The target is a PaaI family thioesterase from Microvirga.

Target sequence: MSETLINNPFIDLLGVQIEHWDDGYVRARLNLQADHQNRSGVVHGGILTTLLDHVGSFSGLYCTTPGHARFCVTLSLTCNFVGQSKSGSIVAAGRRTAGGRNIYFAQSGILDLAGSVLATGTSVHRYRKGSENPQGVPVNLSDPTLSS

Starting binder: MRVSPEDLTPAEREALKSMIRESLEHLKKYPGVRILNVALWRDEEGLGMVVHFVTENGRVVQLVPERPPQ

In silico complex, binder last:
């Protein structure tokens, strides 16, 4: 029985909870807290941007090789903010839509629990060295900075 | 090689049940865990399993159970 830590501390700090992750698809949830909101009680656009980047990135990073993970950098992210949320939970999903060996494209969205769209994203990601191979690279259990 | 659950032999199905049981027992250590996905793969030693789960505080972990004799 062995364990390998995948994600990084920044996402943990925000309270983002991944709910499903498979090849080409990820879904995450964030329960909104006061720290996520501006002075009017509306979710900061930066929080929404971070979620879109996270699920866009993770949509291309699923790796089932034991002890391995895949890593990327975001080359571009375009966001459209189309709705507002003041409280409750929001759900983000990312889907890899295209790609080559070194680069992949993702589409993402954030909805409230009623199904209303809050934001959409399109992004381009480049695999870090070794992660262009679907088997990924070995992960050192003592190095928490290897996430996304 | 990734494998679909529908393509398992009876022996592989028994190995899968063992790995699932062992994984669930192991996960009792973590309050509030959620299983994100389970992937199956096959090599010359038989069927293997990889589990991705998330802890209550948001950590994503890959769990690889021991493969029973096959």
């Amino acid at each position: 029985m062995s364990e390998t830590l995948i994600n990084n501390p920044f996402i943990d700090l925000l309270g983002v909870q991944i709910e499903h992750w498979d090849d080409g698809y990820v879904r995450a949830r964030l329960n909104l807290q006061a720290d996520h909101q501006n002075r009017s009680g509306v979710v900061h656009g930066g929080i929404l941007t971070t979620l879109l980047d996270h699920v866009g990135s993770f949509s291309g990073l699923y790796c089932t090789t034991p002890g391995h993970a895949r890593f990327c950098v975001t080359l571009s992210l375009t966001c459209n903010f189309v709705g507002q949320s003041k409280s409750g939970s929001i759900v983000a999903a990312g889907r890899r839509t295209a790609g080559g060996r070194n680069i992949y494209f993702a589409q993402s969205g954030i909805l409230d629990l009623a199904g209303s769209v809050l934001a959409t994203g399109t992004s381009v990601h480049r695999y870090r060295k070794g992660s262009e191979n679907p088997q990924g690279v070995p992960v050192n259990l003592s190095d928490p900075t290897l996430s996304s | 090689m990734r494998v679909s659950p529908e393509d398992l032999t009876p022996a592989e199905r028994e190995a899968l049940k063992s790995m699932i049981r062992e994984s669930l027992e192991h996960l009792k250590k973590y309050p509030g865990v959620r299983i994100l996905n389970v992937a199956l793969w096959r090599d010359e030693e038989g069927l293997g399993m990889v589990v991705h789960f998330v802890t209550e505080n948001g950590r994503v972990v890959q769990l690889v159970p021991e493969r029973p004799p096959q």

All structures and outcomes described here come from computational prediction rather than measurement.

In the first round, the L36S/R59K variant shows sharply reduced predicted binding, with no reliable docked structure. In the parent, binder L36 rests against target I18 and E19, while binder R59 lies on target L5 and forms a salt bridge with target D12. Serine gives up nonpolar surface and lysine alters the geometry of the charge, so either could be responsible.

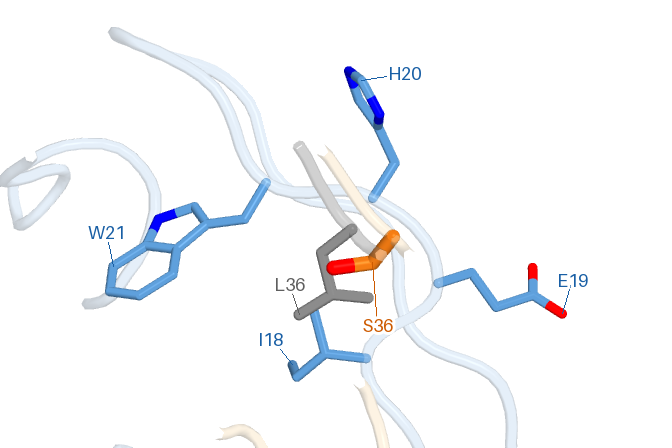
L36S beside target I18, E19, H20 and W21, with the old side chain gray, the new one orange and target residues blue. Only one of the repeated predictions is pictured each time, with dashes for its possible hydrogen bonds; the description keeps to bonds found in a majority of the models.

With I35H/E66R, binding is expected to fall far below that of the parent, and the binder cannot be placed with confidence. Binder I35 has no consistent target contact, whereas binder E66 hydrogen-bonds to the backbone of target M1. Reversing that charge may disrupt the bond, or histidine may unsettle the binder's first strand.

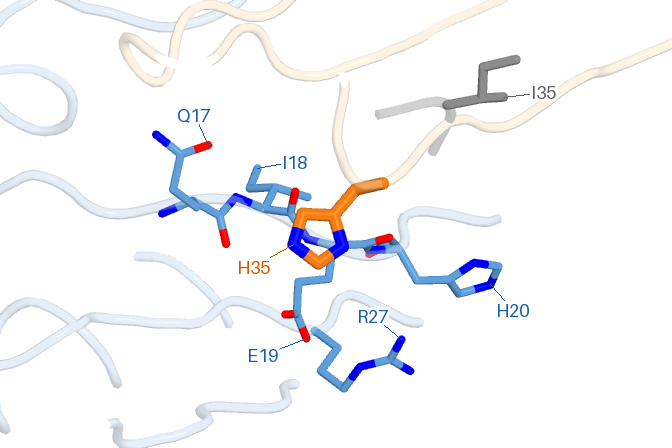
I35H laid onto the parent's pose, near target Q17, I18, E19 and H20.

Introducing N37H/V60A greatly lowers the predicted affinity and leaves the binding mode unresolved. Binder N37 hydrogen-bonds to target D22, Y62 and the W21 backbone. Binder V60 pairs its backbone with target I6 and nestles against I6, I18 and W21. The changes plausibly disturb a polar network and underfill a hydrophobic patch.

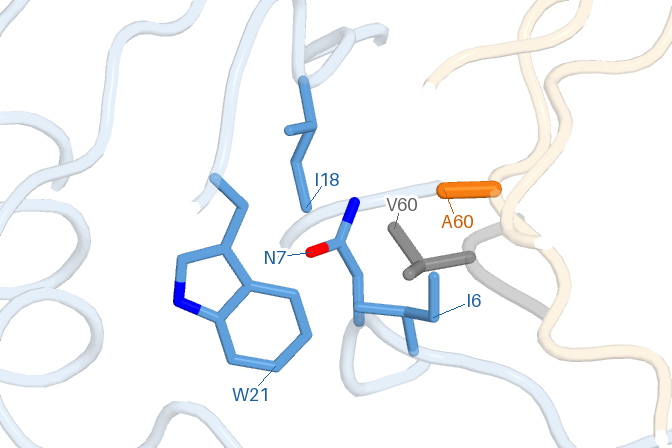
V60A with target I6, N7, I18 and W21.

For S23E/I35Y, the prediction is a large loss in affinity, without a dependable complex. Binder S23 only grazes target M1, and binder I35 makes no steady contact, so the parent's contacts do not explain the result.

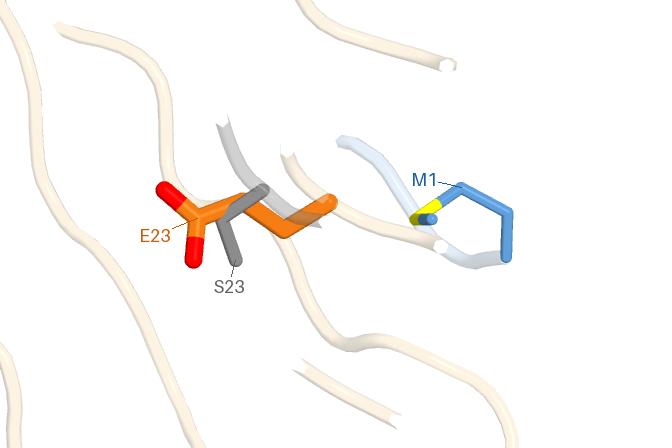
S23E next to target M1.

Adding E66D should make binding no different, and the starting design remains the parent. Aspartate keeps the hydrogen bond to the backbone of target M1, suggesting that a shorter acid serves equally well. New contacts from binder R34 to target E19 and from binder H52 to the target C63 backbone bring no evident benefit.

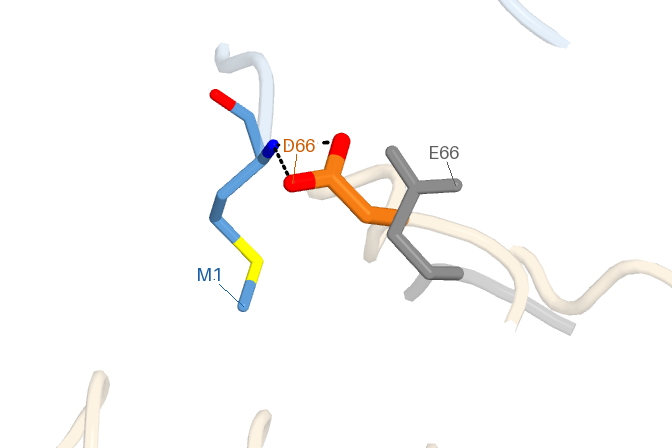
E66D next to target M1.

The V60I/V61F pair seems to help predicted binding, and this variant becomes the parent. Binder I60 preserves the backbone pairing with target I6 and now reaches target F58 as well as I6, I18 and W21, although contact with N7 is lost. Binder F61 touches target L5 in addition to E3. Both larger side chains may bury more nonpolar surface, but this round does not separate their effects.

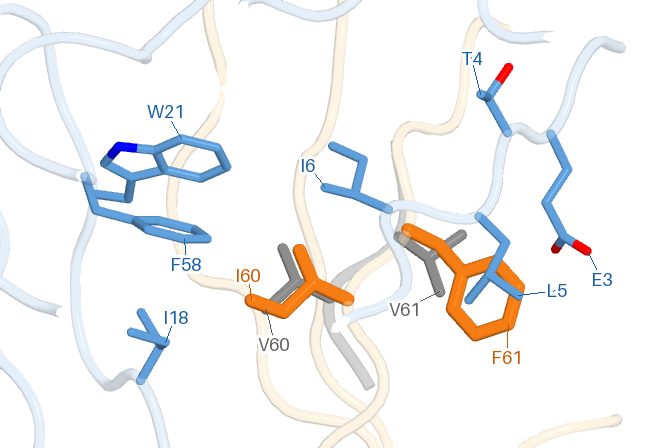
V60I/V61F with target E3, L5, I6, I18, W21 and F58.

The N37Y/V64I variant shows much weaker predicted binding and no credible docking. Tyrosine is probably too large to reproduce the hydrogen bonds of binder N37 to target W21, D22 and Y62. Isoleucine also adds bulk where binder V64 pairs with the target S2 backbone and meets target P66, so the cause is ambiguous.

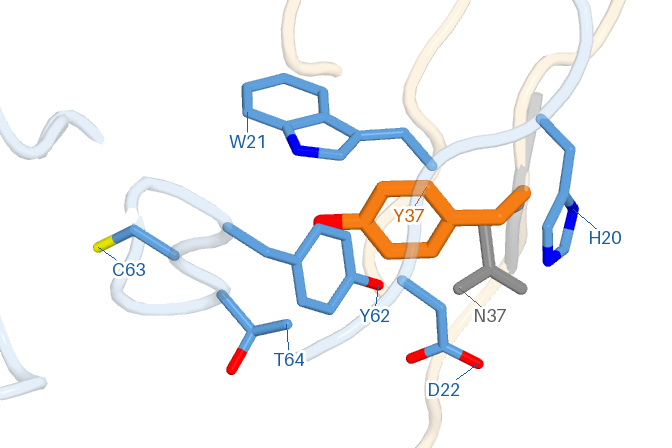
N37Y laid onto the parent's pose, near target W21, D22 and Y62.

With Q62S/E66K, binding is expected to drop steeply relative to the parent, and no arrangement is well supported. Binder Q62 pairs with the target T4 backbone and hydrogen-bonds to the backbones of target C63, T65 and G67, a loop that serine is probably too short to span. Lysine meanwhile replaces the acid that engages target M1.

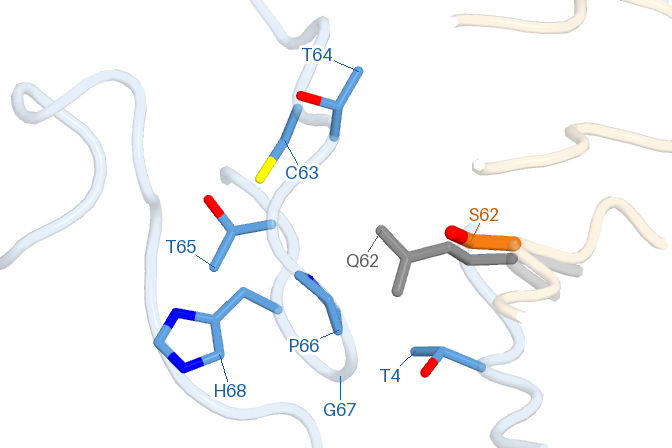
Q62S with target T4, C63, T65 and G67.

Introducing G58K/R59L markedly decreases the predicted affinity, leaving the binder's position uncertain. Binder G58 sits at the fringe of target D12 and Q17, where a long side chain may not fit. Binder R59 contacts target L5 but no longer bridges to D12 in this parent, so a broken salt bridge is an unlikely explanation.

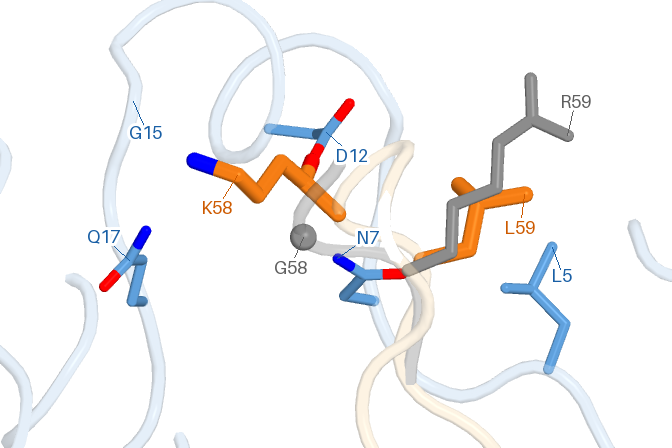
G58K/R59L with target L5, N7, D12 and Q17.

For R59G/V64F, the likely outcome is a severe loss in predicted affinity, with no trustworthy complex. Glycine removes the side chain that covers target L5 and may loosen the binder's third strand. Phenylalanine could crowd target P66 and strain the backbone pairing with target S2.

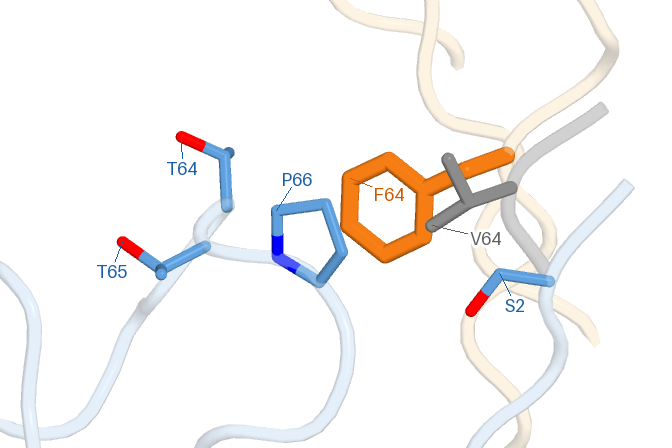
V64F with target S2, T64, T65 and P66.

Adding L36R should make binding far weaker, and the model finds no convincing placement. Binder L36 leans on target I18 and E19 while its backbone hydrogen-bonds to target H20. Arginine might seem a good partner for E19, but this single change suggests that the site needs compact nonpolar packing more than a complementary charge.

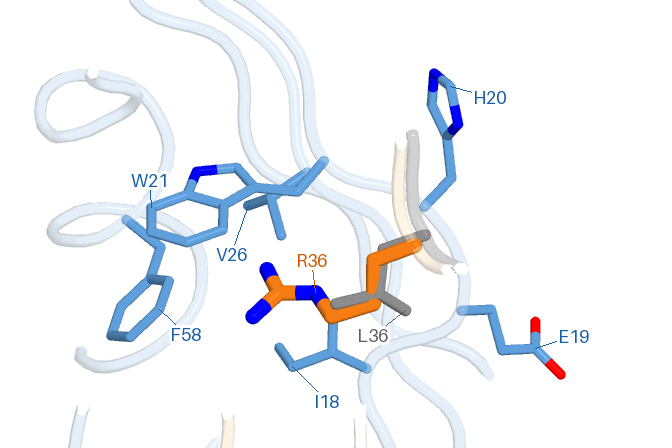
L36R laid onto the parent's pose, near target I18, E19, H20 and W21.

The F61V reversion seems to hurt predicted binding. Valine still touches target E3 but no longer reaches L5, and the backbone hydrogen bond from binder E56 to target Q17 disappears. With binder I60 held constant, this comparison supports a contribution from F61 itself, probably through the ring's coverage of target L5.

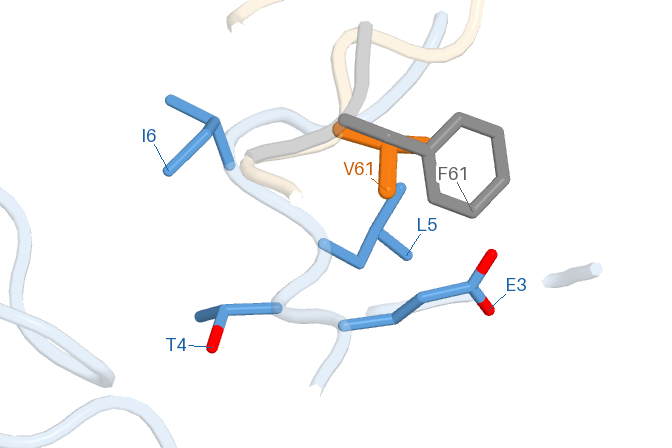
F61V with target E3, T4, L5 and I6.

The V54S/E66D variant shows improved predicted binding and replaces the parent. Binder V54 only skims target Q17 and I18, and serine retains a marginal contact with I18. Binder D66 keeps the bond to target M1, while binder L36 gains a backbone hydrogen bond with target W21. E66D alone was neutral on the earlier parent, which hints at a role for S54, but V54S is not tested separately.

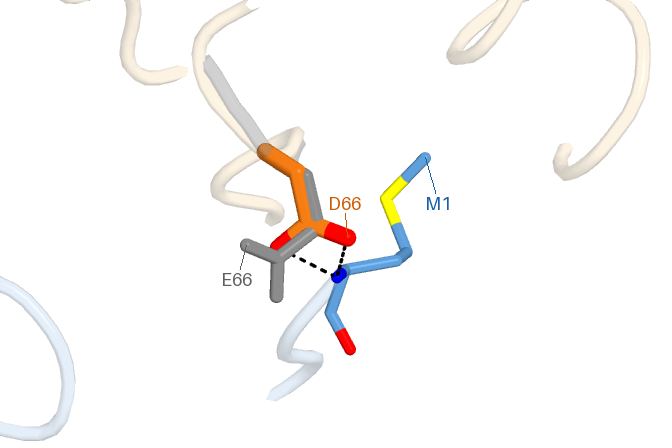
E66D beside target M1.

With W41L, binding is expected to increase relative to the parent, and the change is carried forward. In the parent, tryptophan only brushes target P66, and leucine lies just as loosely against target T64. The smaller side chain may sit more easily beside this loop, although the contacts offer no clear explanation.

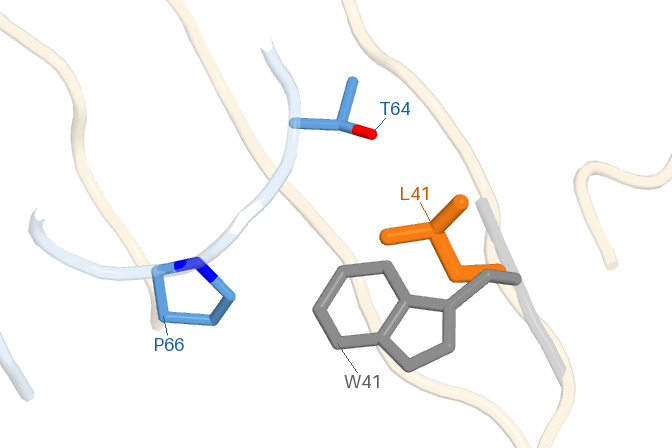
W41L with target T64 and P66.

Introducing H26E/P65V decreases the predicted affinity. Binder H26 hydrogen-bonds to target E3, whereas glutamate loses that bond and brings a like charge close to it, which is probably unfavorable. Binder V65 touches target M1 as proline did, but the bond from binder D66 to M1 is lost, as is contact between binder I60 and target I18. Either change may contribute.

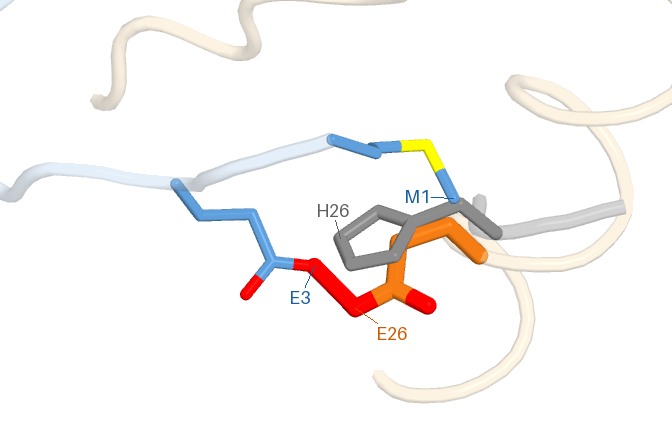
H26E with target M1 and E3.

For I60R/D66R, the prediction is a large loss in affinity, with no well-defined bound state. Arginine at binder position 60 would push a charge into the hydrophobic patch of target I18, W21 and F58. The other arginine removes the acid facing target M1. Both are plausible liabilities.

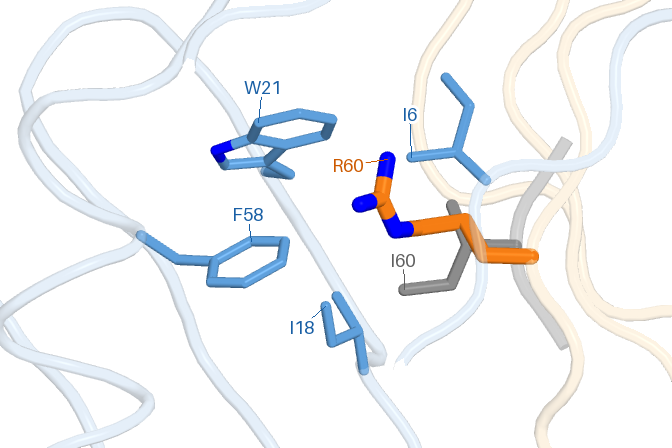
I60R with target I6, I18, W21 and F58.

Adding H52Y should make binding much weaker, although the binder still docks. Tyrosine keeps the contact with target W21 and the hydrogen bond to the C63 backbone, but trades packing against target Y62 for I6 and C63. Backbone bonds from binder L36 to target W21 and from binder E56 to target Q17 are lost, suggesting that the larger ring displaces neighboring parts of the interface.

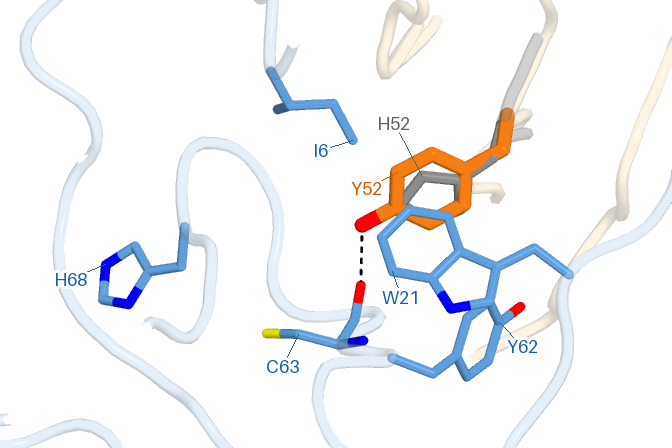
H52Y with target I6, W21, Y62 and C63.

The best design carries W41L/V54S/V60I/V61F/E66D. It has a confidently modelled interface and is predicted to bind far better than the starting binder.

Final binder: MRVSPEDLTPAEREALKSMIRESLEHLKKYPGVRILNVALLRDEEGLGMVVHFSTENGRIFQLVPDRPPQ

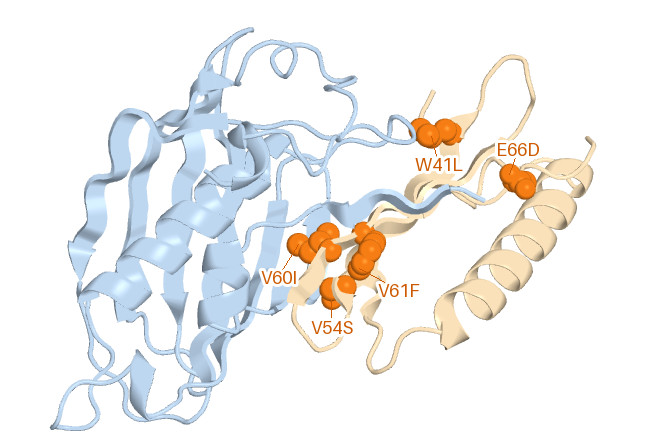
The final complex, with the target pale blue, the binder pale orange and side chains that differ from the start shown as orange spheres.

The predictions favor a binder whose third strand pairs with the target's N-terminal strand, through backbone bonds from binder positions 60, 62 and 64 to target I6, T4 and S2. Hydrophobic side chains support this pairing: binder I60 against target I18, W21 and F58, binder F61 over target L5, and binder L36 against target I18 and E19.

The favored polar contacts use side chains of modest size. Binder N37 engages target W21, D22 and Y62, binder H52 fits against target W21 and Y62, and binder Q62 reaches the backbone of the target's C63–G67 loop. Binder H26 and Y30 hydrogen-bond to target E3, and either acid at binder position 66 can engage target M1. At the margin, leucine is preferred to tryptophan at binder position 41.

Single changes argue against arginine at binder position 36, tyrosine at 52 and valine at 61. Evidence from paired changes is less certain, but it disfavors an acid at 26, bulkier residues at 37, 58 or 64, alanine or arginine at 60, serine at 62, a positive charge at 66, and replacement of binder I35 or R59.